# Substitutions in a nanobody against an actinomycete glutaredoxin domain protein

The target is a glutaredoxin domain-containing protein from Actinomycetes, possibly represented here by a single domain. The site combines a helical stretch (E50, I51, Q53, F54, D57, M58) with strand residues including R16, V18, W20, L43, E45, L67, V69 and W77.

Target sequence: MPDLTRTMSHRDDALRVVMWTKPGCAACARTEKLLTRHDVPVLEEDMTAEILQFAADMGFREAPVVLGVRPDGTSTWWAGLDFTRIAEFVGLARKERDHV

Starting nanobody: QVQLQESGGGLVQAGGSLRLSCTTSGLTSSGSVLSWFRQAPGEEREFVGAIEWTGRILDYADSVKGRFTISRDNAKNTFYLQMNSLKTEDTAVYYCAAFDVTLGRSVTSRFYWGQGTQVTVSS

A model of the two together, with the target as the first chain:
């Protein structure tokens, strides 16, 4: 049987974005569209009580709440429509394609 | 099993310094955020500051900016809170906390808390 631990480890290093969203959120829709248009993998999740508490603690006052995971395994959090972060991850996706 | 353990609390005179440690185990996600909170008797828990797993500072509470510094030891599973220029209003139980996101078959997120360490600042 394949070693699922090894598979999970490779996936943990993969470029991707997790977005916690709420219904009717224009910033969420725009963020998702810009990222996916440029081949950034996006996983969408509904807001949970835990994410709402985390956002409150961090001073995040806007949706979406976003976790970006870079190819080197580092990550960053942001909230709301953030063109600087979107551009960063779009650029990382371009680099991933160029190395293949 | 995620575990967080604070240490380094104690009694210190106003104007003094103290360094707290938080030893972590069981954190498996690149998305983890480590943070310090404090709670004085009869008060609500207060955010102090947060650091991303990689060592990037996310925020400090206004009440501690310029006086407190969060850092990570690259060689250890330990994060620190360096507290300088302590004031009597910094007296509290200090908690290390982790917000952990696991990207397995589904996305899960969870808070984990240490037991707390007492800091007492005397005038």

All structures and binding effects described here are computed, not measured. Numbering is sequential along each chain, not by an antibody scheme. Substitutions are always in the binder, and each variant is compared with its parent, the best design up to that point.

## A50→N, V101→Y and L103→F

This variant is predicted to leave the binder far less able to bind. In the parent, CDR2 residue A50 touches target M58, while CDR3 residues V101 and L103 meet target W20, L67 and W77, and V18, respectively. All three replacements are larger and may crowd these surfaces, but no reliable complex emerges to distinguish their effects.

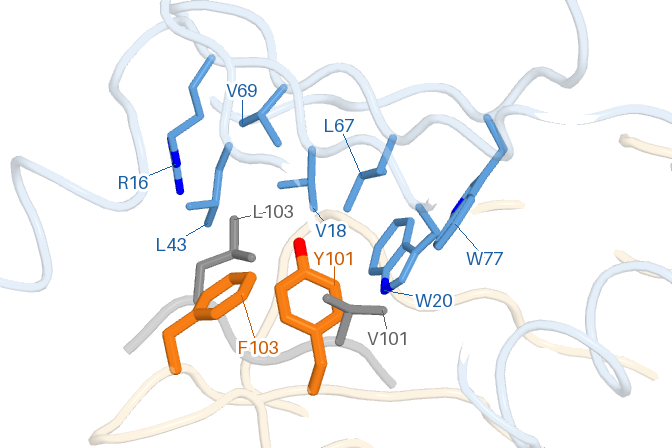
L103→F and V101→Y overlaid on the parent's pose near target V18, W20, L67 and W77, with old side chains gray, new ones orange and target residues blue. These views use one predicted model apiece and draw its polar contacts as dashes; a bond that most other predictions lack is treated as absent in the text.

## R56→Q

The prediction for R56→Q is a major setback. Binder R56, in CDR2, lies near target R85, so glutamine might be expected to relieve charge repulsion. Instead the binder finds no well-defined position, a result these contacts do not explain.

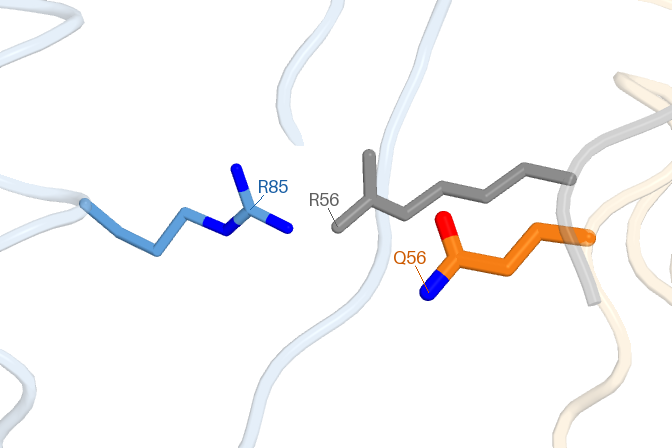
R56→Q beside target R85.

## F99→L

The binder bearing F99→L is predicted to engage much less tightly than the parent. The CDR3 phenylalanine nestles among target E50, I51, F54 and W77. Leucine yields no dependable complex, suggesting that a smaller aliphatic group cannot replace the ring.

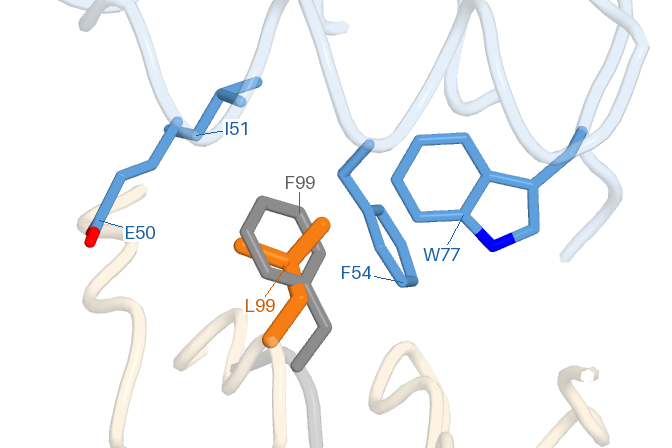
F99→L among target E50, I51, F54 and W77.

## S30→Y, R56→W and F99→E

Where these substitutions are made, modelled affinity falls sharply, and the binding mode becomes uncertain. The parent's CDR1 residue S30 hydrogen-bonds through backbone to target S75. Replacing binder F99 with a carboxylate in a largely nonpolar setting near target E50 is plausibly harmful, although the two bulky additions may also contribute.

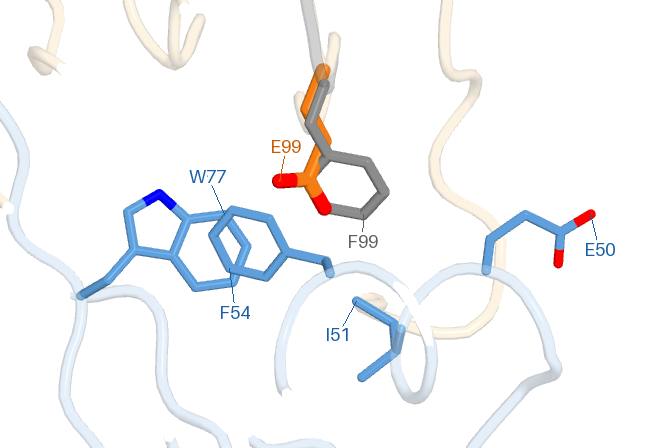
F99→E overlaid on the parent's pose among target E50, I51, F54 and W77.

## S109→A

The S109→A variant is predicted to bind better. The CDR3 serine only grazes target T48, E50 and I51, whereas alanine sits against W20 and I51. Removing the hydroxyl probably suits this hydrophobic patch. Binder F111 trades packing against target E50 for a backbone hydrogen bond to it, while binder L103 and V107 lose touch with target V18 and L43, respectively. This variant becomes the parent.

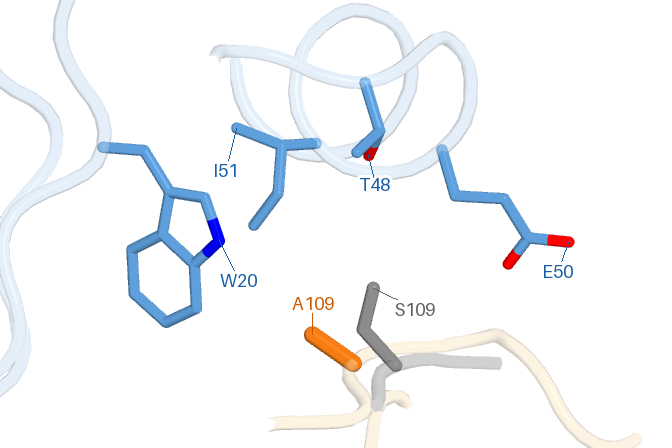
S109→A near target W20, T48, E50 and I51.

## F99→M

F99→M amounts to a large predicted setback. Methionine is hydrophobic and flexible, yet, like leucine, it gives no credible complex. The flat ring appears to matter for the contact with target I51, F54 and W77.

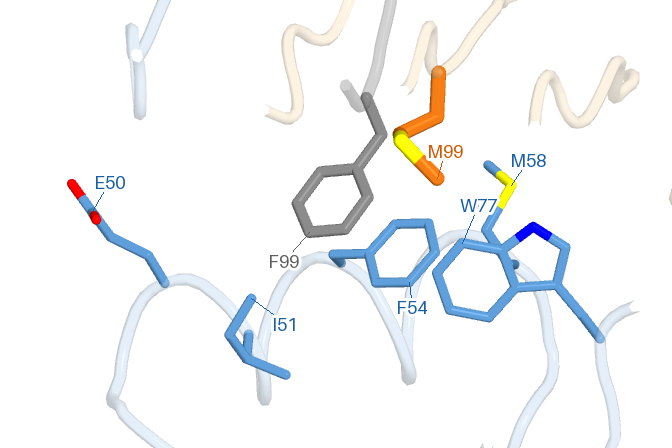
F99→M among target E50, I51, F54, M58 and W77.

## V33→I

With V33→I, the binder is expected to engage far less tightly. Both CDR1 side chains touch target F54, M58 and W77, but the contacts made by CDR3 change. Binder F99 loses target E50, A109 loses I51, and F111 loses its hydrogen bond to E50. The extra carbon may wedge the surfaces apart, at a cost that minor gains elsewhere do not repay.

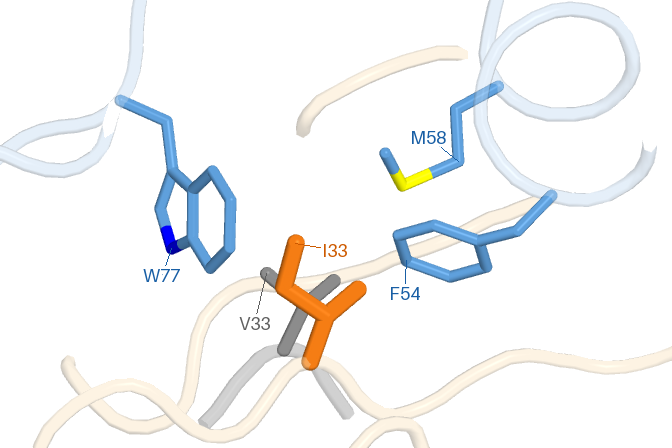
V33→I against target F54, M58 and W77.

## S30→N, V107→L and F111→L

Predicted affinity drops steeply with these substitutions. In the parent, S30 contacts target V69 and S75, V107 rests on V18, W20 and E45, and F111 lies against Q53 and F54. Losing the latter ring could matter, but the variant has no trustworthy structure and the cause remains unassigned.

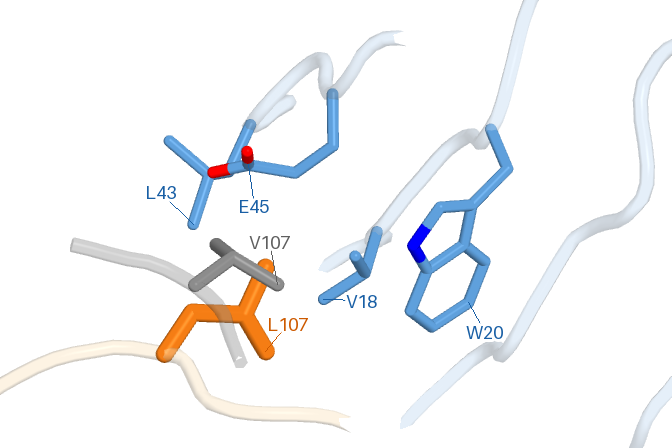
V107→L near target V18, W20, L43 and E45.

## G31→L, A50→R and L103→H

This variant is expected to be less able to bind. Binder L31 touches target V69 but lacks the glycine's backbone hydrogen bonds to S75 and W77. Binder R50 adds a hydrogen bond to the backbone of target D57, and H103 adds one to R16. However, the binder shifts, and its E52 loses a hydrogen bond to target W77. The new bonds apparently fail to offset the lost ones.

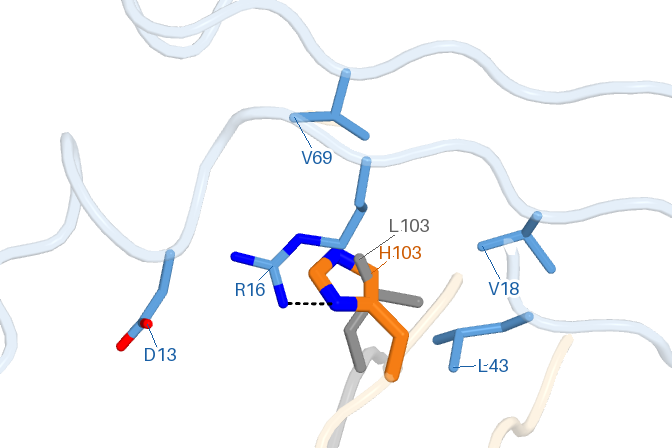
L103→H near target R16, V18 and L43.

## F111→Y

The computed result for F111→Y is an improvement. This CDR3 position keeps its backbone hydrogen bond to target E50 and its contact with F54, though not with Q53. Tyrosine adds a hydrogen bond to target D57, probably through its hydroxyl, so one side chain serves both an aromatic and an acidic neighbor. The substitution is carried forward.

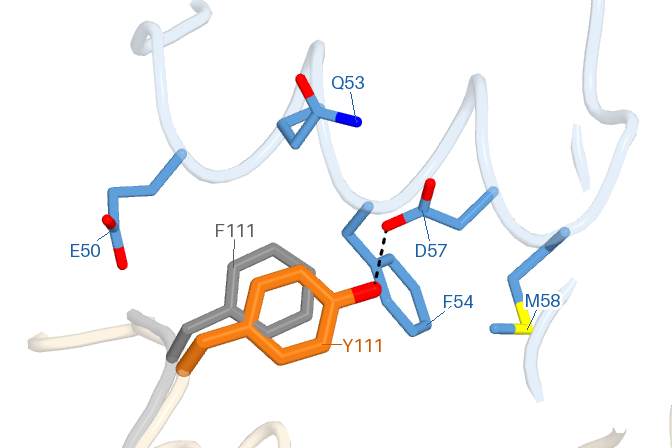
F111→Y beside target E50, Q53, F54 and D57.

## L58→M

The binder bearing L58→M is predicted to engage about as tightly as the parent. Either CDR2 side chain rests on the target's own M58, consistent with a conservative exchange. A new hydrogen bond from binder S30 to the backbone of target G73 brings no evident benefit, and the parent is retained.

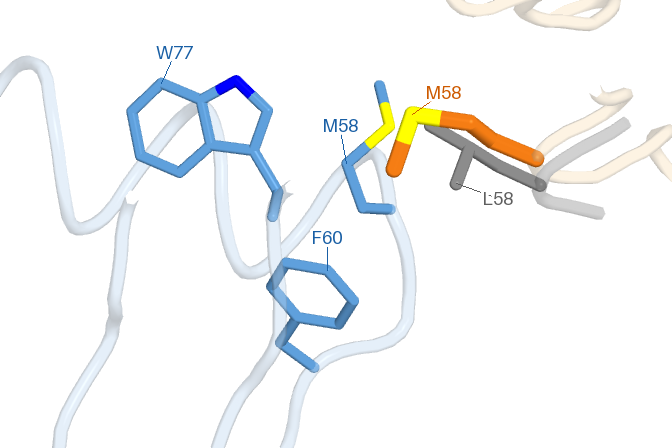
Binder L58→M near target M58, F60 and W77.

## V107→I

Where V107→I is made, computed affinity is essentially preserved. This CDR3 position keeps target L43 and E45 and exchanges W20 for V18, which binder L103 releases. Packing seems merely redistributed, and the parent stands.

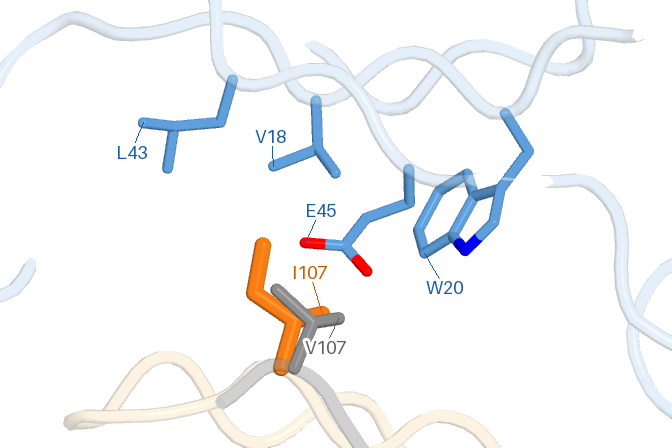
V107→I against target V18, W20, L43 and E45.

## R110→K

The R110→K variant is predicted to bind about as well as the parent. Both CDR3 side chains are long and positive and lie against target E50, which probably makes them interchangeable. The substitution is not adopted.

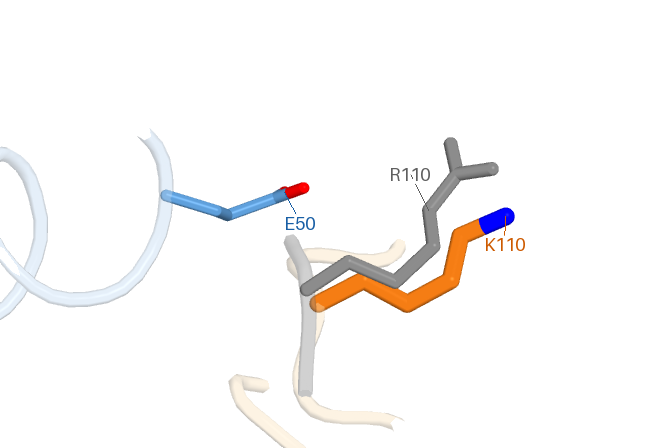
R110→K beside target E50.

## L58→M, V107→I and R110→K

Together, these substitutions make a neutral change in predicted binding. Binder M58 now reaches target F60 and W77 as well as target M58, I107 again trades W20 for V18, and K110 only brushes E50. Combining the three individually neutral changes reveals no synergy, and the parent is unchanged.

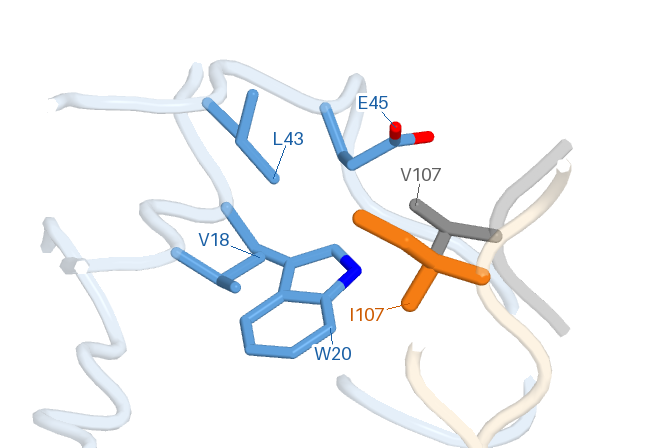
V107→I in the combined variant, near target V18, W20, L43 and E45.

## T102→S, R110→K and Y111→E

This binder is modelled as engaging far less tightly, with no settled orientation. Binder T102 has no persistent target contact, and R110→K is tolerated alone. Suspicion therefore falls on Y111→E, which removes the ring from target F54 and introduces negative charge near E50 and D57, although it is not tested separately.

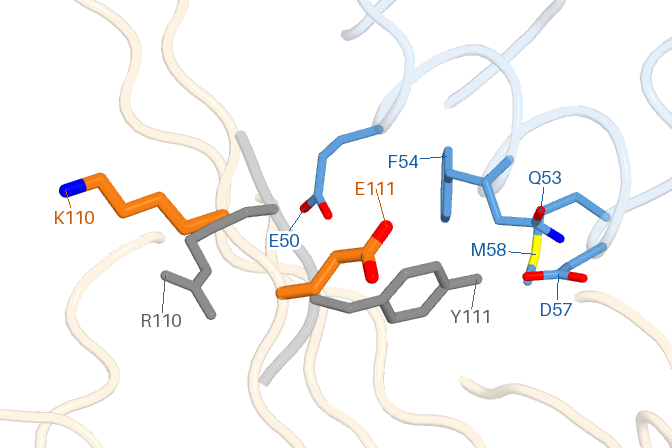
Y111→E and R110→K overlaid on the parent's pose near target E50, F54 and D57.

## S30→A, F99→R and A109→L

With these substitutions, expected affinity declines greatly. Binder A30, like the serine, makes only glancing contact. R99 forms a salt bridge with target D57 and keeps F54 but gives up E50, I51 and W77, while the larger L109 touches E50, I51 and F54. The binder shifts, taking its V33 off target F54 and W77 and its V101 off W20. The salt bridge and other new contacts seem a poor exchange for this central packing.

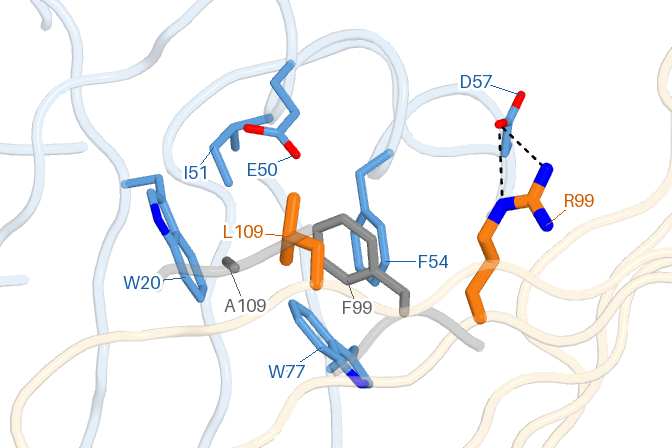
F99→R and A109→L near target I51, F54, D57 and W77.

## Y111→D

The Y111→D variant is predicted to be much less able to bind. Aspartate loses the tyrosine's contact with target F54 and its hydrogen bonds to E50 and D57, and the binder moves. It also places a negative charge near D57, so repulsion probably compounds the loss of the ring.

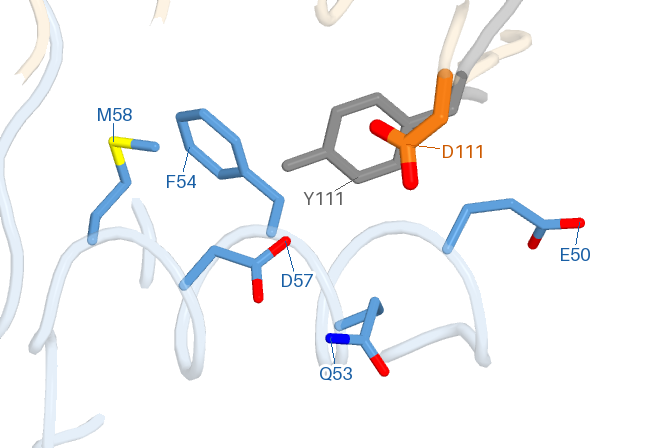
Y111→D beside target E50, F54 and D57.

## L58→K, L103→Y and V107→I

The prediction for this combination is an improvement. Binder K58 still touches target M58, presumably through its aliphatic stem. Y103 rests against target R16 and adds a hydrogen bond that leucine cannot offer, while I107 takes over V18. Binder W53 gains target T74 and A109 regains W20, although binder F47 and A50 leave target M58 and binder E52 loses its bond to W77.

Because V107→I is neutral alone, the R16 bond is a plausible contributor. It is not isolated, however, and histidine forms such a bond in an earlier variant predicted to bind less well. All three substitutions are carried forward.

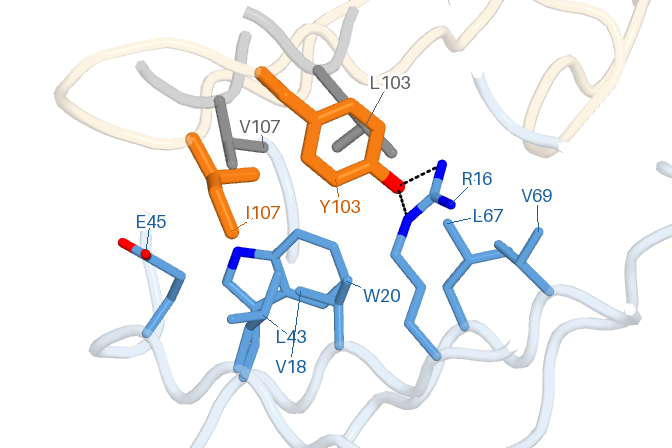
L103→Y and V107→I near target R16, V18, L43 and E45.

## S30→R

The binder bearing S30→R is expected to engage about as tightly as the parent. Arginine replaces the serine's contact with target V69 with a hydrogen bond to the backbone of D72. The exchange appears even, and serine is kept.

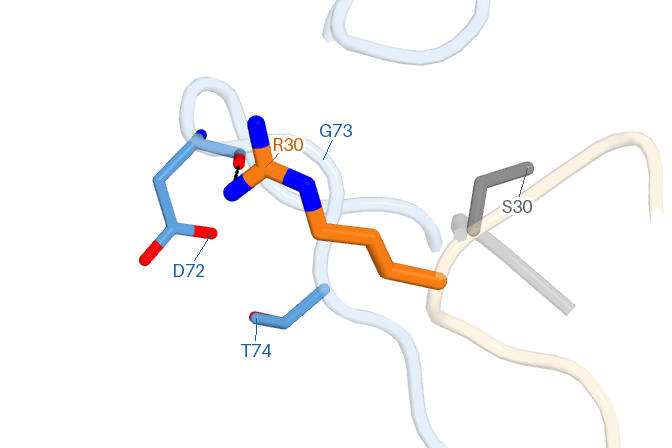
S30→R near target D72, G73 and T74, with the parent overlaid on the variant's pose.

## The resulting design

The best design carries L58→K, L103→Y, V107→I, S109→A and F111→Y. It has a confidently modelled interface and is predicted to bind far better than the starting nanobody.

Final sequence: QVQLQESGGGLVQAGGSLRLSCTTSGLTSSGSVLSWFRQAPGEEREFVGAIEWTGRIKDYADSVKGRFTISRDNAKNTFYLQMNSLKTEDTAVYYCAAFDVTYGRSITARYYWGQGTQVTVSS

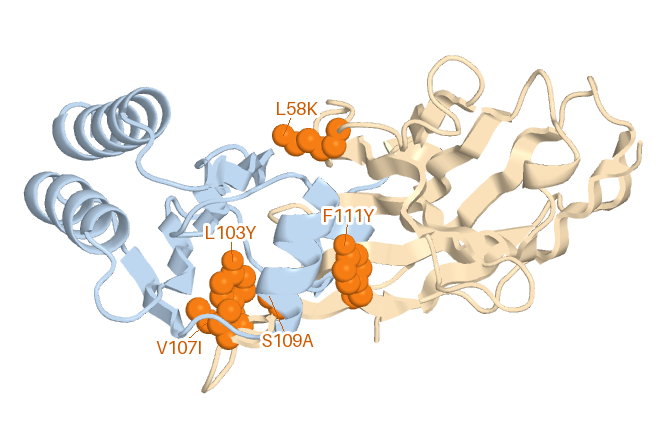
The final complex, with the target pale blue, the binder pale orange and side chains that differ from the start shown as orange spheres.

## What the target favors

The predictions favor a closely fitted hydrophobic center around target W20, I51, F54 and W77. On the binder, this means phenylalanine at 99, valine at 33 and alanine at 109, with V101 and G31 retained against target W77. Around this center, they favor rings that also hydrogen-bond: binder Y111 with target D57 and, less certainly, Y103 with R16. The binder tolerates valine or isoleucine at 107, arginine or lysine at 110, serine or arginine at 30, and several long side chains at 58.

The predictions argue against removing the ring at binder position 99, enlarging V33, or placing an acid at 111. They also favor keeping binder R56, despite the like charge of nearby target R85. New polar contacts appear not to pay when they displace the central packing.